Side-chain edits in a nanobody designed against a HigA family antidote protein

The target, a bacterial addiction module antidote protein of the HigA family: MKKLKPVSPGELLLEEFLKPMAISRYRLAKEIEVPAQRIGDIVAGKRGVSADTDLRLCRFFGLSNGYWLRAQAAHDSELAERALGAQLQRIRPWSARPAPLAPRPKNTSLLRLNRHD

The starting nanobody: QVQLVESGGGLVQPGGSLRLSCVASGFTLSSGSFKAVGWFRQAPGKEREGLSLILLNPGGFTSYSDSVKGRFTISRDNAKNTVYLQMNSLKPEDTAVYYCVAFEVLGFRINYYWGQGTQVTVSS

The two are predicted to dock like this:
């Protein structure tokens, strides 16, 4: 089965929020105090979502901060994975060396909480 | 279980008024994953039309379609877990089944929950 294109944050905003809720791009821009062109560019995929814009959108819609940044990261990561394909497979995963056999640490004071692992 | 129950429909003469109620159960209007409630309508042989929306944020943002702006008012009463649609200056073209819809945000998806609808008939 062929995978669908990943949903961009602009597509998410338009198709899942603005259209079903009948909120215009212009009205949204007014309510979150940004230029209307910014909303248009985000929806068109010409502009990413900045932390500033994410916070404004999350405040307006009542979402957890970072909602749009996480959507953008998911979208961008999936696209990059598809584009890199065989290139990514050439990178050798790091693997930890087996730890030497060592006695189990005994329970000791709070200083173990500062130990680097 | 999430439920929405509309009431307040009926027969009214042109120019009249009706107040629709949408009682929600299974979630609260004041908090949680539900972010909006809206009113839609569908007349016989026509596509479903979005009319009005209220965000469940503290600001209580509202929006209206051009066809009802200035005539219809959406509001909510969190204590009664109820959303209202006040419909004034009704026209025969407003004859339809009216639905309340709740919007739940889960991850990057929105689930929609529909009431069963209430009939509004505007006729002389």
């Amino acid at each position: 089965m062929k995978k669908l294109k990943p949903v961009s944050p602009g597509e998410l905003l338009l198709e899942e929020f603005l259209k079903p809720m009948a909120i215009s791009r212009y009205r949204l821009a007014k309510e979150i105090e940004v230029p209307a062109q910014r909303i248009g560019d985000i929806v068109a995929g010409k502009r990413g979502v900045s932390a500033d814009t994410d916070l404004r959108l999350c405040r307006f819609f009542g979402l957890s901060n970072g909602y749009w940044l996480r959507a953008q990261a998911a979208h961008d990561s999936e696209l990059a994975e598809r584009a890199l394909g065989a290139q990514l497979q050439r990178i050798r995963p790091w693997s930890a060396r087996p730890a030497p056999l060592a006695p189990r640490p005994k329970n000791t004071s709070l200083l173990r909480l500062n130990r680097h692992d | 279980q999430v439920q929405l129950v509309e009431s307040g429909g009926g027969l009214v003469q042109p120019g009249g008024s009706l107040r629709l109620s949408c009682v929600a159960s299974g979630f609260t209007l004041s908090s949680g994953s539900f972010k909006a409630v809206g009113w839609f309508r569908q007349a016989p042989g026509k596509e479903r039309e979005g009319l009005s929306l209220i965000l469940l944020n503290p600001g209580g943002f509202t929006s209206y379609s051009d066809s009802v702006k200035g005539r219809f008012t959406i509001s909510r009463d969190n204590a009664k877990n109820t959303v209202y649609l006040q419909m004034n200056s009704l026209k025969p073209e407003d004859t339809a089944v009216y639905y309340c819809v709740a919007f739940e945000v889960l991850g990057f998806r929105i689930n929609y929950y529909w009431g069963q609808g209430t009939q509004v008939t505007v006729s002389s």

Numbering runs sequentially along each chain and follows no antibody scheme. All structures and changes in binding described here were predicted by computation, and none was measured.

The site was mostly helical, with nonpolar target residues such as F17, P20, M21, F60 and Y67 alongside charged ones such as E16, R27 and E31. The binder's CDR2 lay against target M21, I23, R27, E31, F60 and F61. Its CDR3 reached from target P20 and M21 past E16 and F17 to the helix bearing Y67, while K35 of CDR1 hydrogen-bonded to the backbone of target G62. Each mutant was made from the best design so far, called the working design, and compared with it.

1. Under I110D, predicted binding to the target was far worse. I110 of CDR3 had rested against target E16 and F17. The mutant could not be placed reliably on the target, so its contacts were unknown. Aspartate probably suited neither neighbor, offering a like charge to the glutamate and little nonpolar surface to the ring.

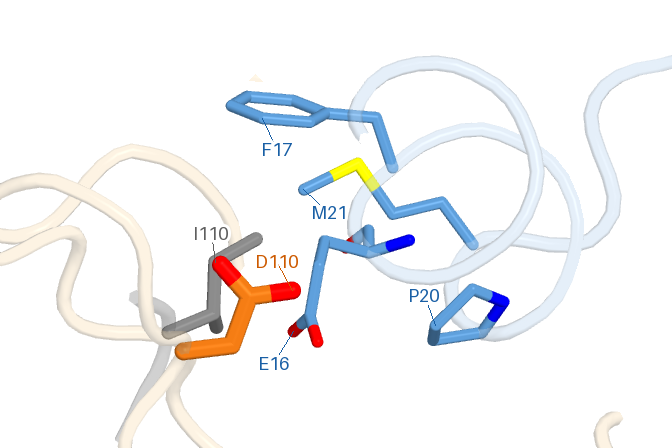
I110D laid onto the earlier design's pose near target E16, F17, P20 and M21, with the old side chain gray, the new one orange and target residues blue. In every panel, a dashed line is a polar contact in that particular model; only those that persist from model to model count as bonds in the text.

2. When L53Y was introduced into the working design, modelled binding was weakened. L53 of CDR2 had touched target M21. Tyrosine kept that contact, reached target P20 and hydrogen-bonded to its backbone. The added contacts did not explain the loss, although the ring may have been awkward to accommodate.

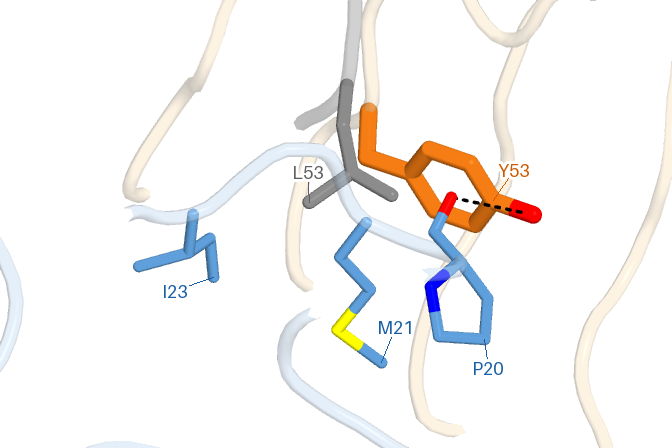
L53Y beside target P20, M21 and I23.

3. Within the binder, F108I sharply decreased predicted affinity. F108 of CDR3 had lain among target L12, Y67, R70 and A71, and no trustworthy placement emerged for the mutant. Isoleucine is also hydrophobic, so the likely difficulty was shape: it is shorter and branches next to the backbone.

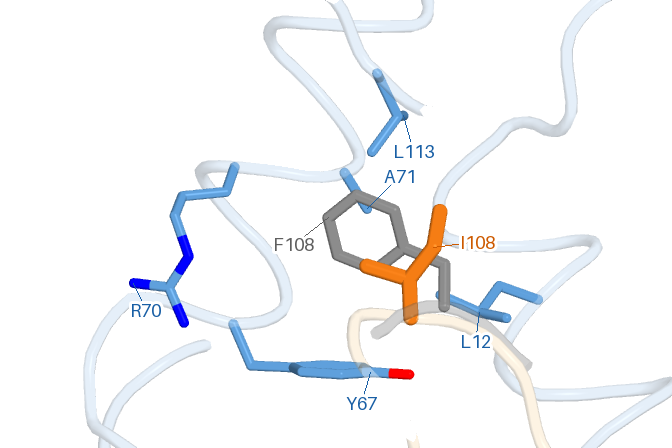
F108I with target L12, Y67, R70 and A71.

4. The result of L53A was improved predicted binding, and this mutant became the working design. Alanine still touched target M21. Binder A36 now met M21 too, framework F40 met target P20, and the backbone of binder T62 hydrogen-bonded to target R27. CDR3 lost the G107 bond to target Y67 and the F108 contact with target L12. A smaller side chain apparently let the surrounding surface settle closer.

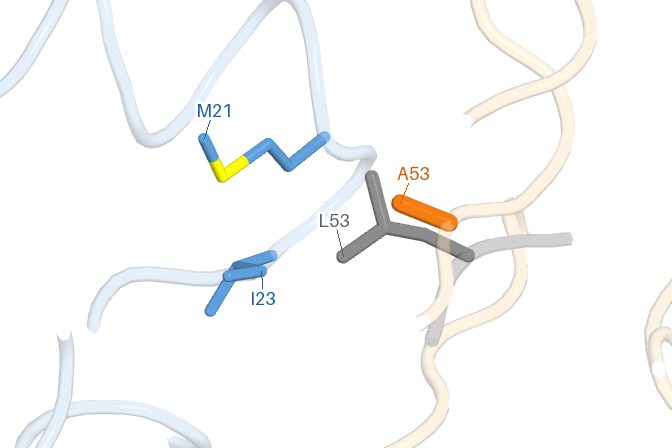
L53A beside target M21 and I23.

5. After L55M, the binder was expected to hold the target about as tightly as the working design did. L55 of CDR2 had touched target F60 and F61, whereas methionine reached only F61. Binder N57 lost its hydrogen bond, and binder K35 and A36 parted from target L63 and M21, respectively. These losses seemed to cost little, but leucine was retained.

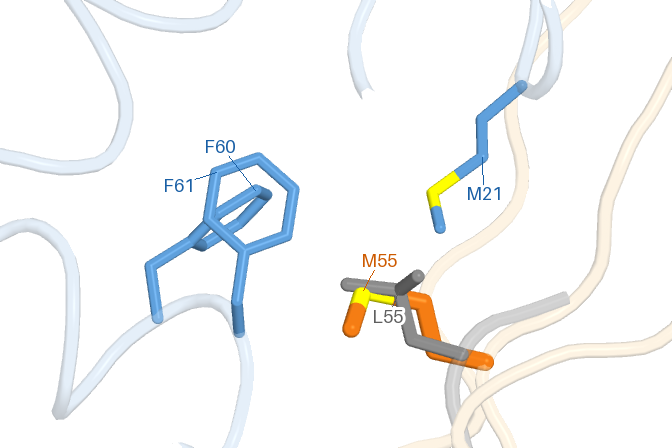
L55M with target M21, F60 and F61.

6. Under A53W, computed binding was worse. Like tyrosine before it, tryptophan touched target P20 and M21 and bonded to the P20 backbone. Other contacts appeared, including the bond from binder G107 to target Y67, but binder A36 left M21, and binder F40 and F103 left P20. The large ring plausibly made its contacts at its neighbors' expense.

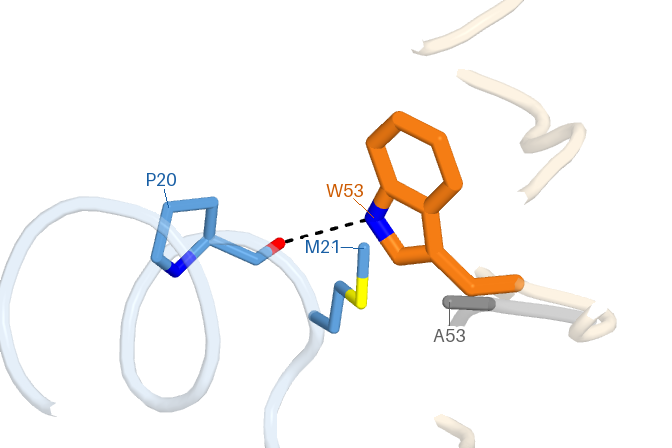
A53W beside target P20 and M21.

7. When F108L+I110V was introduced, predicted binding improved, and both edits were carried forward. L108 kept the contacts with target Y67, R70 and A71 and added a hydrogen bond from its own backbone to Y67. V110 covered target E16 and F17, as isoleucine had. Leucine branches farther from the backbone than isoleucine, which may have suited position 108, but neither edit was tested alone.

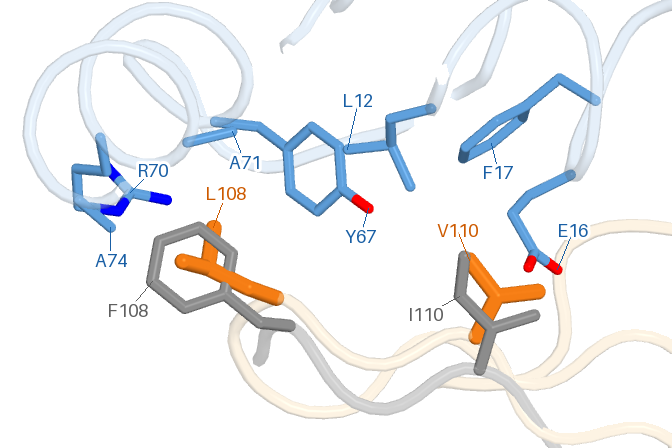
F108L+I110V with target E16, F17, Y67, R70 and A71.

8. The T62K+F103K pair decreased the binder's predicted affinity. In CDR2, K62 only grazed target R27, and the backbone hydrogen bond was gone. In CDR3, K103 kept target M21 and bonded to the backbone of target E16, but gave up P20. Binder V105 and V110 also lost target F17 and E16, respectively. Either the missing bond or the disturbed packing could have been responsible.

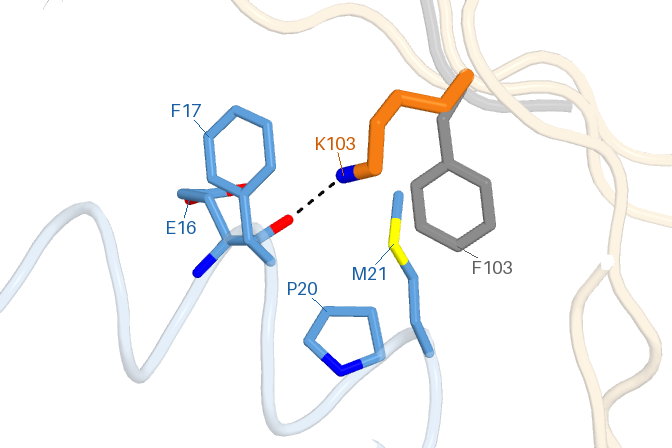
F103K with target E16, F17, P20 and M21.

9. The result of Y112R was stronger predicted binding, and the edit joined the working design. By this stage Y112 of CDR3 had been touching target P20 and hydrogen-bonding to the side chain and backbone of target E16. Arginine kept the P20 contact, formed a salt bridge with E16 and bonded to the backbone of target E15. Its positive charge probably complemented this acidic stretch of helix.

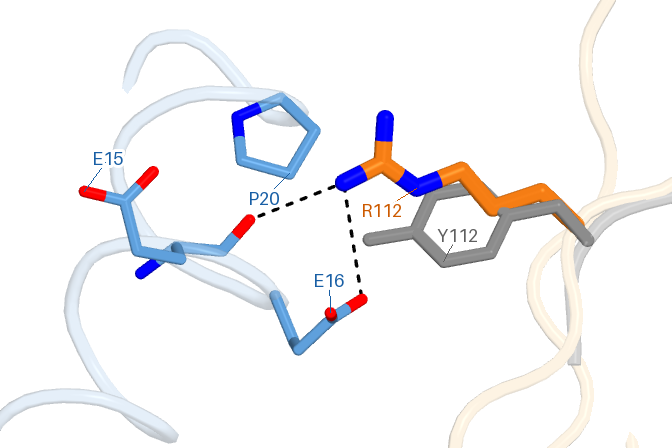
Y112R with target E15, E16 and P20.

10. After A53L, the binder was predicted to hold the target far more loosely. The restored leucine touched target I23 as well as M21, but binder A36 lost M21, and binder L108 lost its bond to target Y67 and its contact with R70. Extra bulk here seemed to disturb the fit as far away as CDR3.

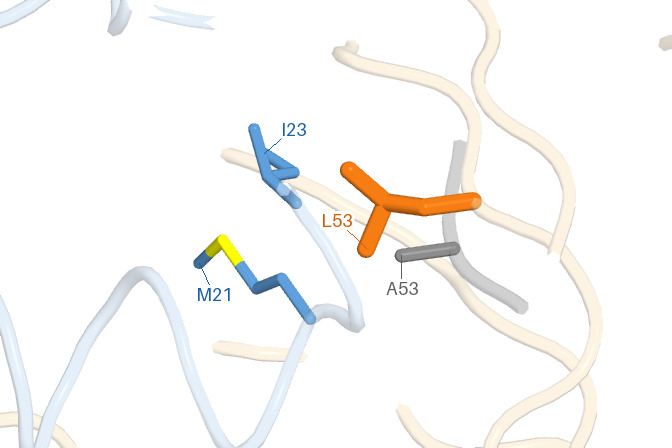
A53L beside target M21 and I23.

11. Under L55Y+T62S, modelled binding was far worse. Y55 lay against target M21 and I23 instead of F60 and F61, and binder N57 lost its bond to the F60 backbone. S62 preserved the backbone bond to target R27. The contacts therefore pointed toward the tyrosine, although the edits were not separated.

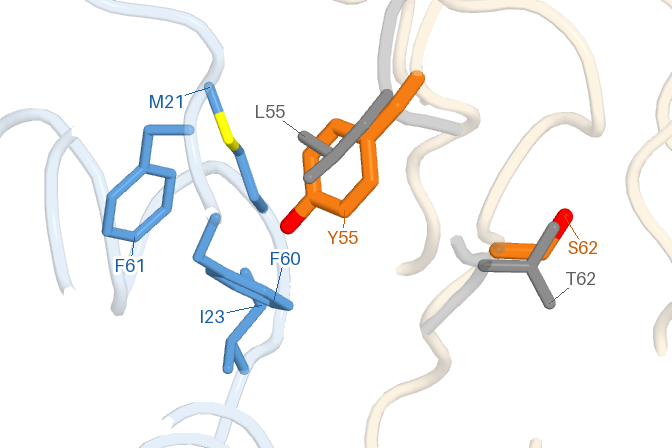
L55Y+T62S with target M21, I23, F60 and F61.

12. When N57Y+L108F was introduced, predicted binding was weakened. Y57 of CDR2 kept the bond to the backbone of target F60 and also leaned against that residue. F108 kept its backbone bond to target Y67, but its packing shifted from Y67, R70 and A71 to R70, A71 and A74. Leaving the Y67 ring may have mattered, though a cost from N57Y could not be excluded.

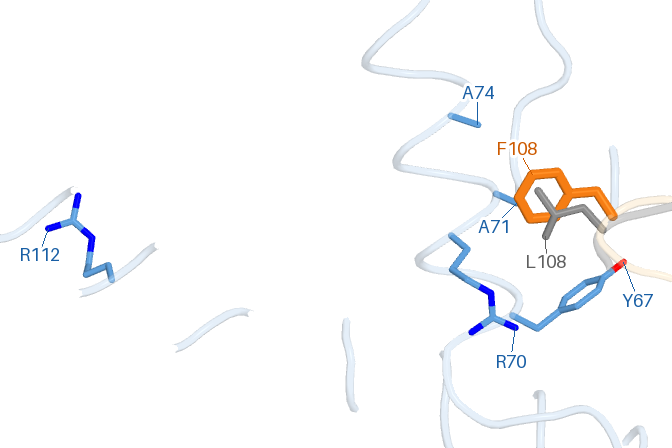
L108F with target Y67, R70, A71 and A74.

13. Within the binder, F61R left predicted affinity essentially unaltered, and it was not adopted. The CDR2 phenylalanine had spanned target I23, R27, E31 and F60. Arginine formed a salt bridge with E31 but sat near the positive R27. Repulsion and lost packing plausibly cancelled the new attraction.

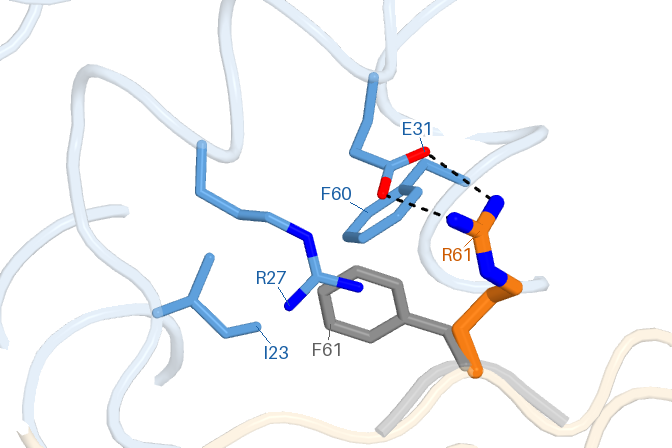
F61R with target I23, R27, E31 and F60.

14. The result of L55Y+V110I was much poorer predicted binding. I110 touched target E16 and F17 just as valine had. Y55 met target M21, I23 and F61 but again left F60, and the bond from binder N57 again disappeared. A similar loss with a different partner edit strengthened the inference that tyrosine fitted poorly at position 55.

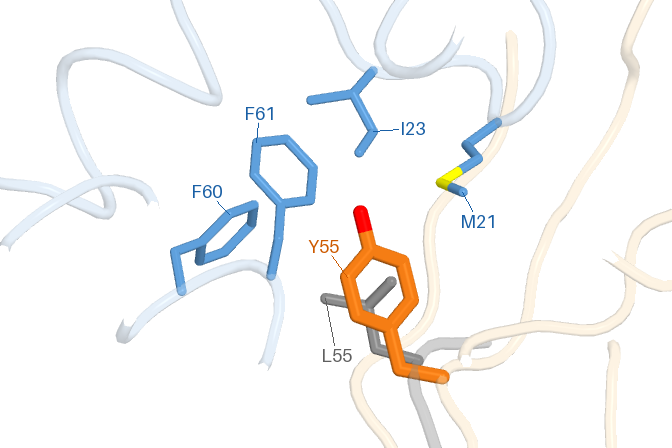
L55Y with target M21, I23, F60 and F61.

15. After A53L+F103M, the binder's computed hold on the target was far looser. L53 still touched target M21, but binder A36 once more lost it. M103 kept M21 and exchanged target P20 for F17, while binder R112 moved its hydrogen bond from the backbone of target E15 to that of E16. A53L alone had already caused a large loss, so the methionine's effect remained unclear.

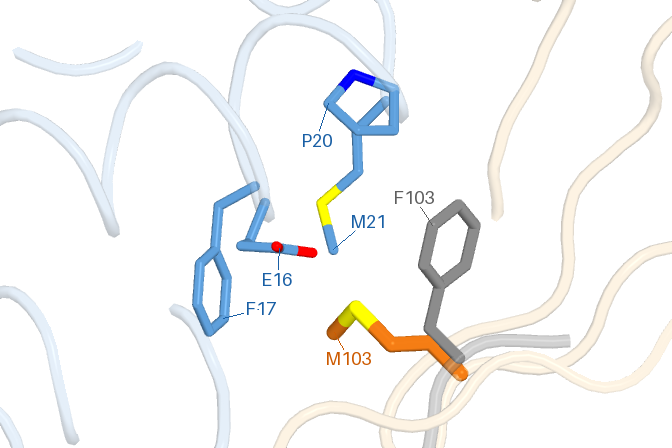
F103M with target E16, F17, P20 and M21.

16. Under N57M, predicted binding was about the same, and asparagine was retained. Methionine gave up the hydrogen bond to the backbone of target F60 and touched target G62 instead. As with L55M, that bond appeared dispensable, so its loss alone probably did not explain the L55Y mutants.

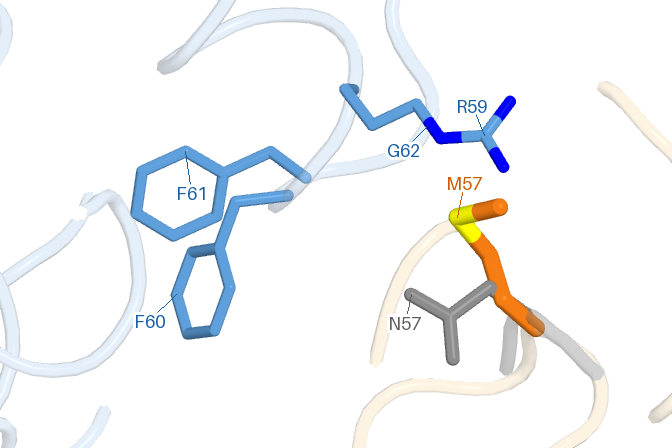
N57M with target R59, F60, F61 and G62.

The best design overall carried L53A+F108L+I110V+Y112R. It was predicted to bind far better than the starting nanobody, and its interface was modelled with confidence.

Its sequence was: QVQLVESGGGLVQPGGSLRLSCVASGFTLSSGSFKAVGWFRQAPGKEREGLSAILLNPGGFTSYSDSVKGRFTISRDNAKNTVYLQMNSLKPEDTAVYYCVAFEVLGLRVNRYWGQGTQVTVSS

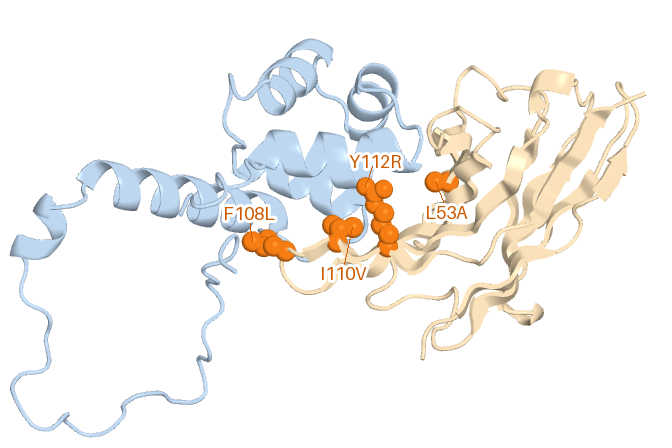
The final complex, with the target pale blue, the binder pale orange and the side chains that differ from the start as orange spheres.

The predictions favored a close, largely nonpolar fit around target P20 and M21, with alanine at binder position 53 and binder A36, F40 and F103 around it. In CDR3 they favored leucine at 108, against target Y67, R70 and A71, together with valine at 110, against target E16 and F17. Arginine was preferred at 112, where it paired with target E16. In CDR2, leucine or methionine served at 55, position 57 tolerated methionine, and arginine at 61 offered no advantage over phenylalanine. Binder K35, S63 and V105 also contacted the target but were never varied.

The predictions disfavored leucine or large aromatics at binder position 53, isoleucine at 108, aspartate at 110 and, on the evidence of paired edits, tyrosine at 55 and lysines together at 62 and 103. A new hydrogen bond or salt bridge did not by itself ensure better predicted binding, and the favored side chains were those that also preserved most of the surrounding packing.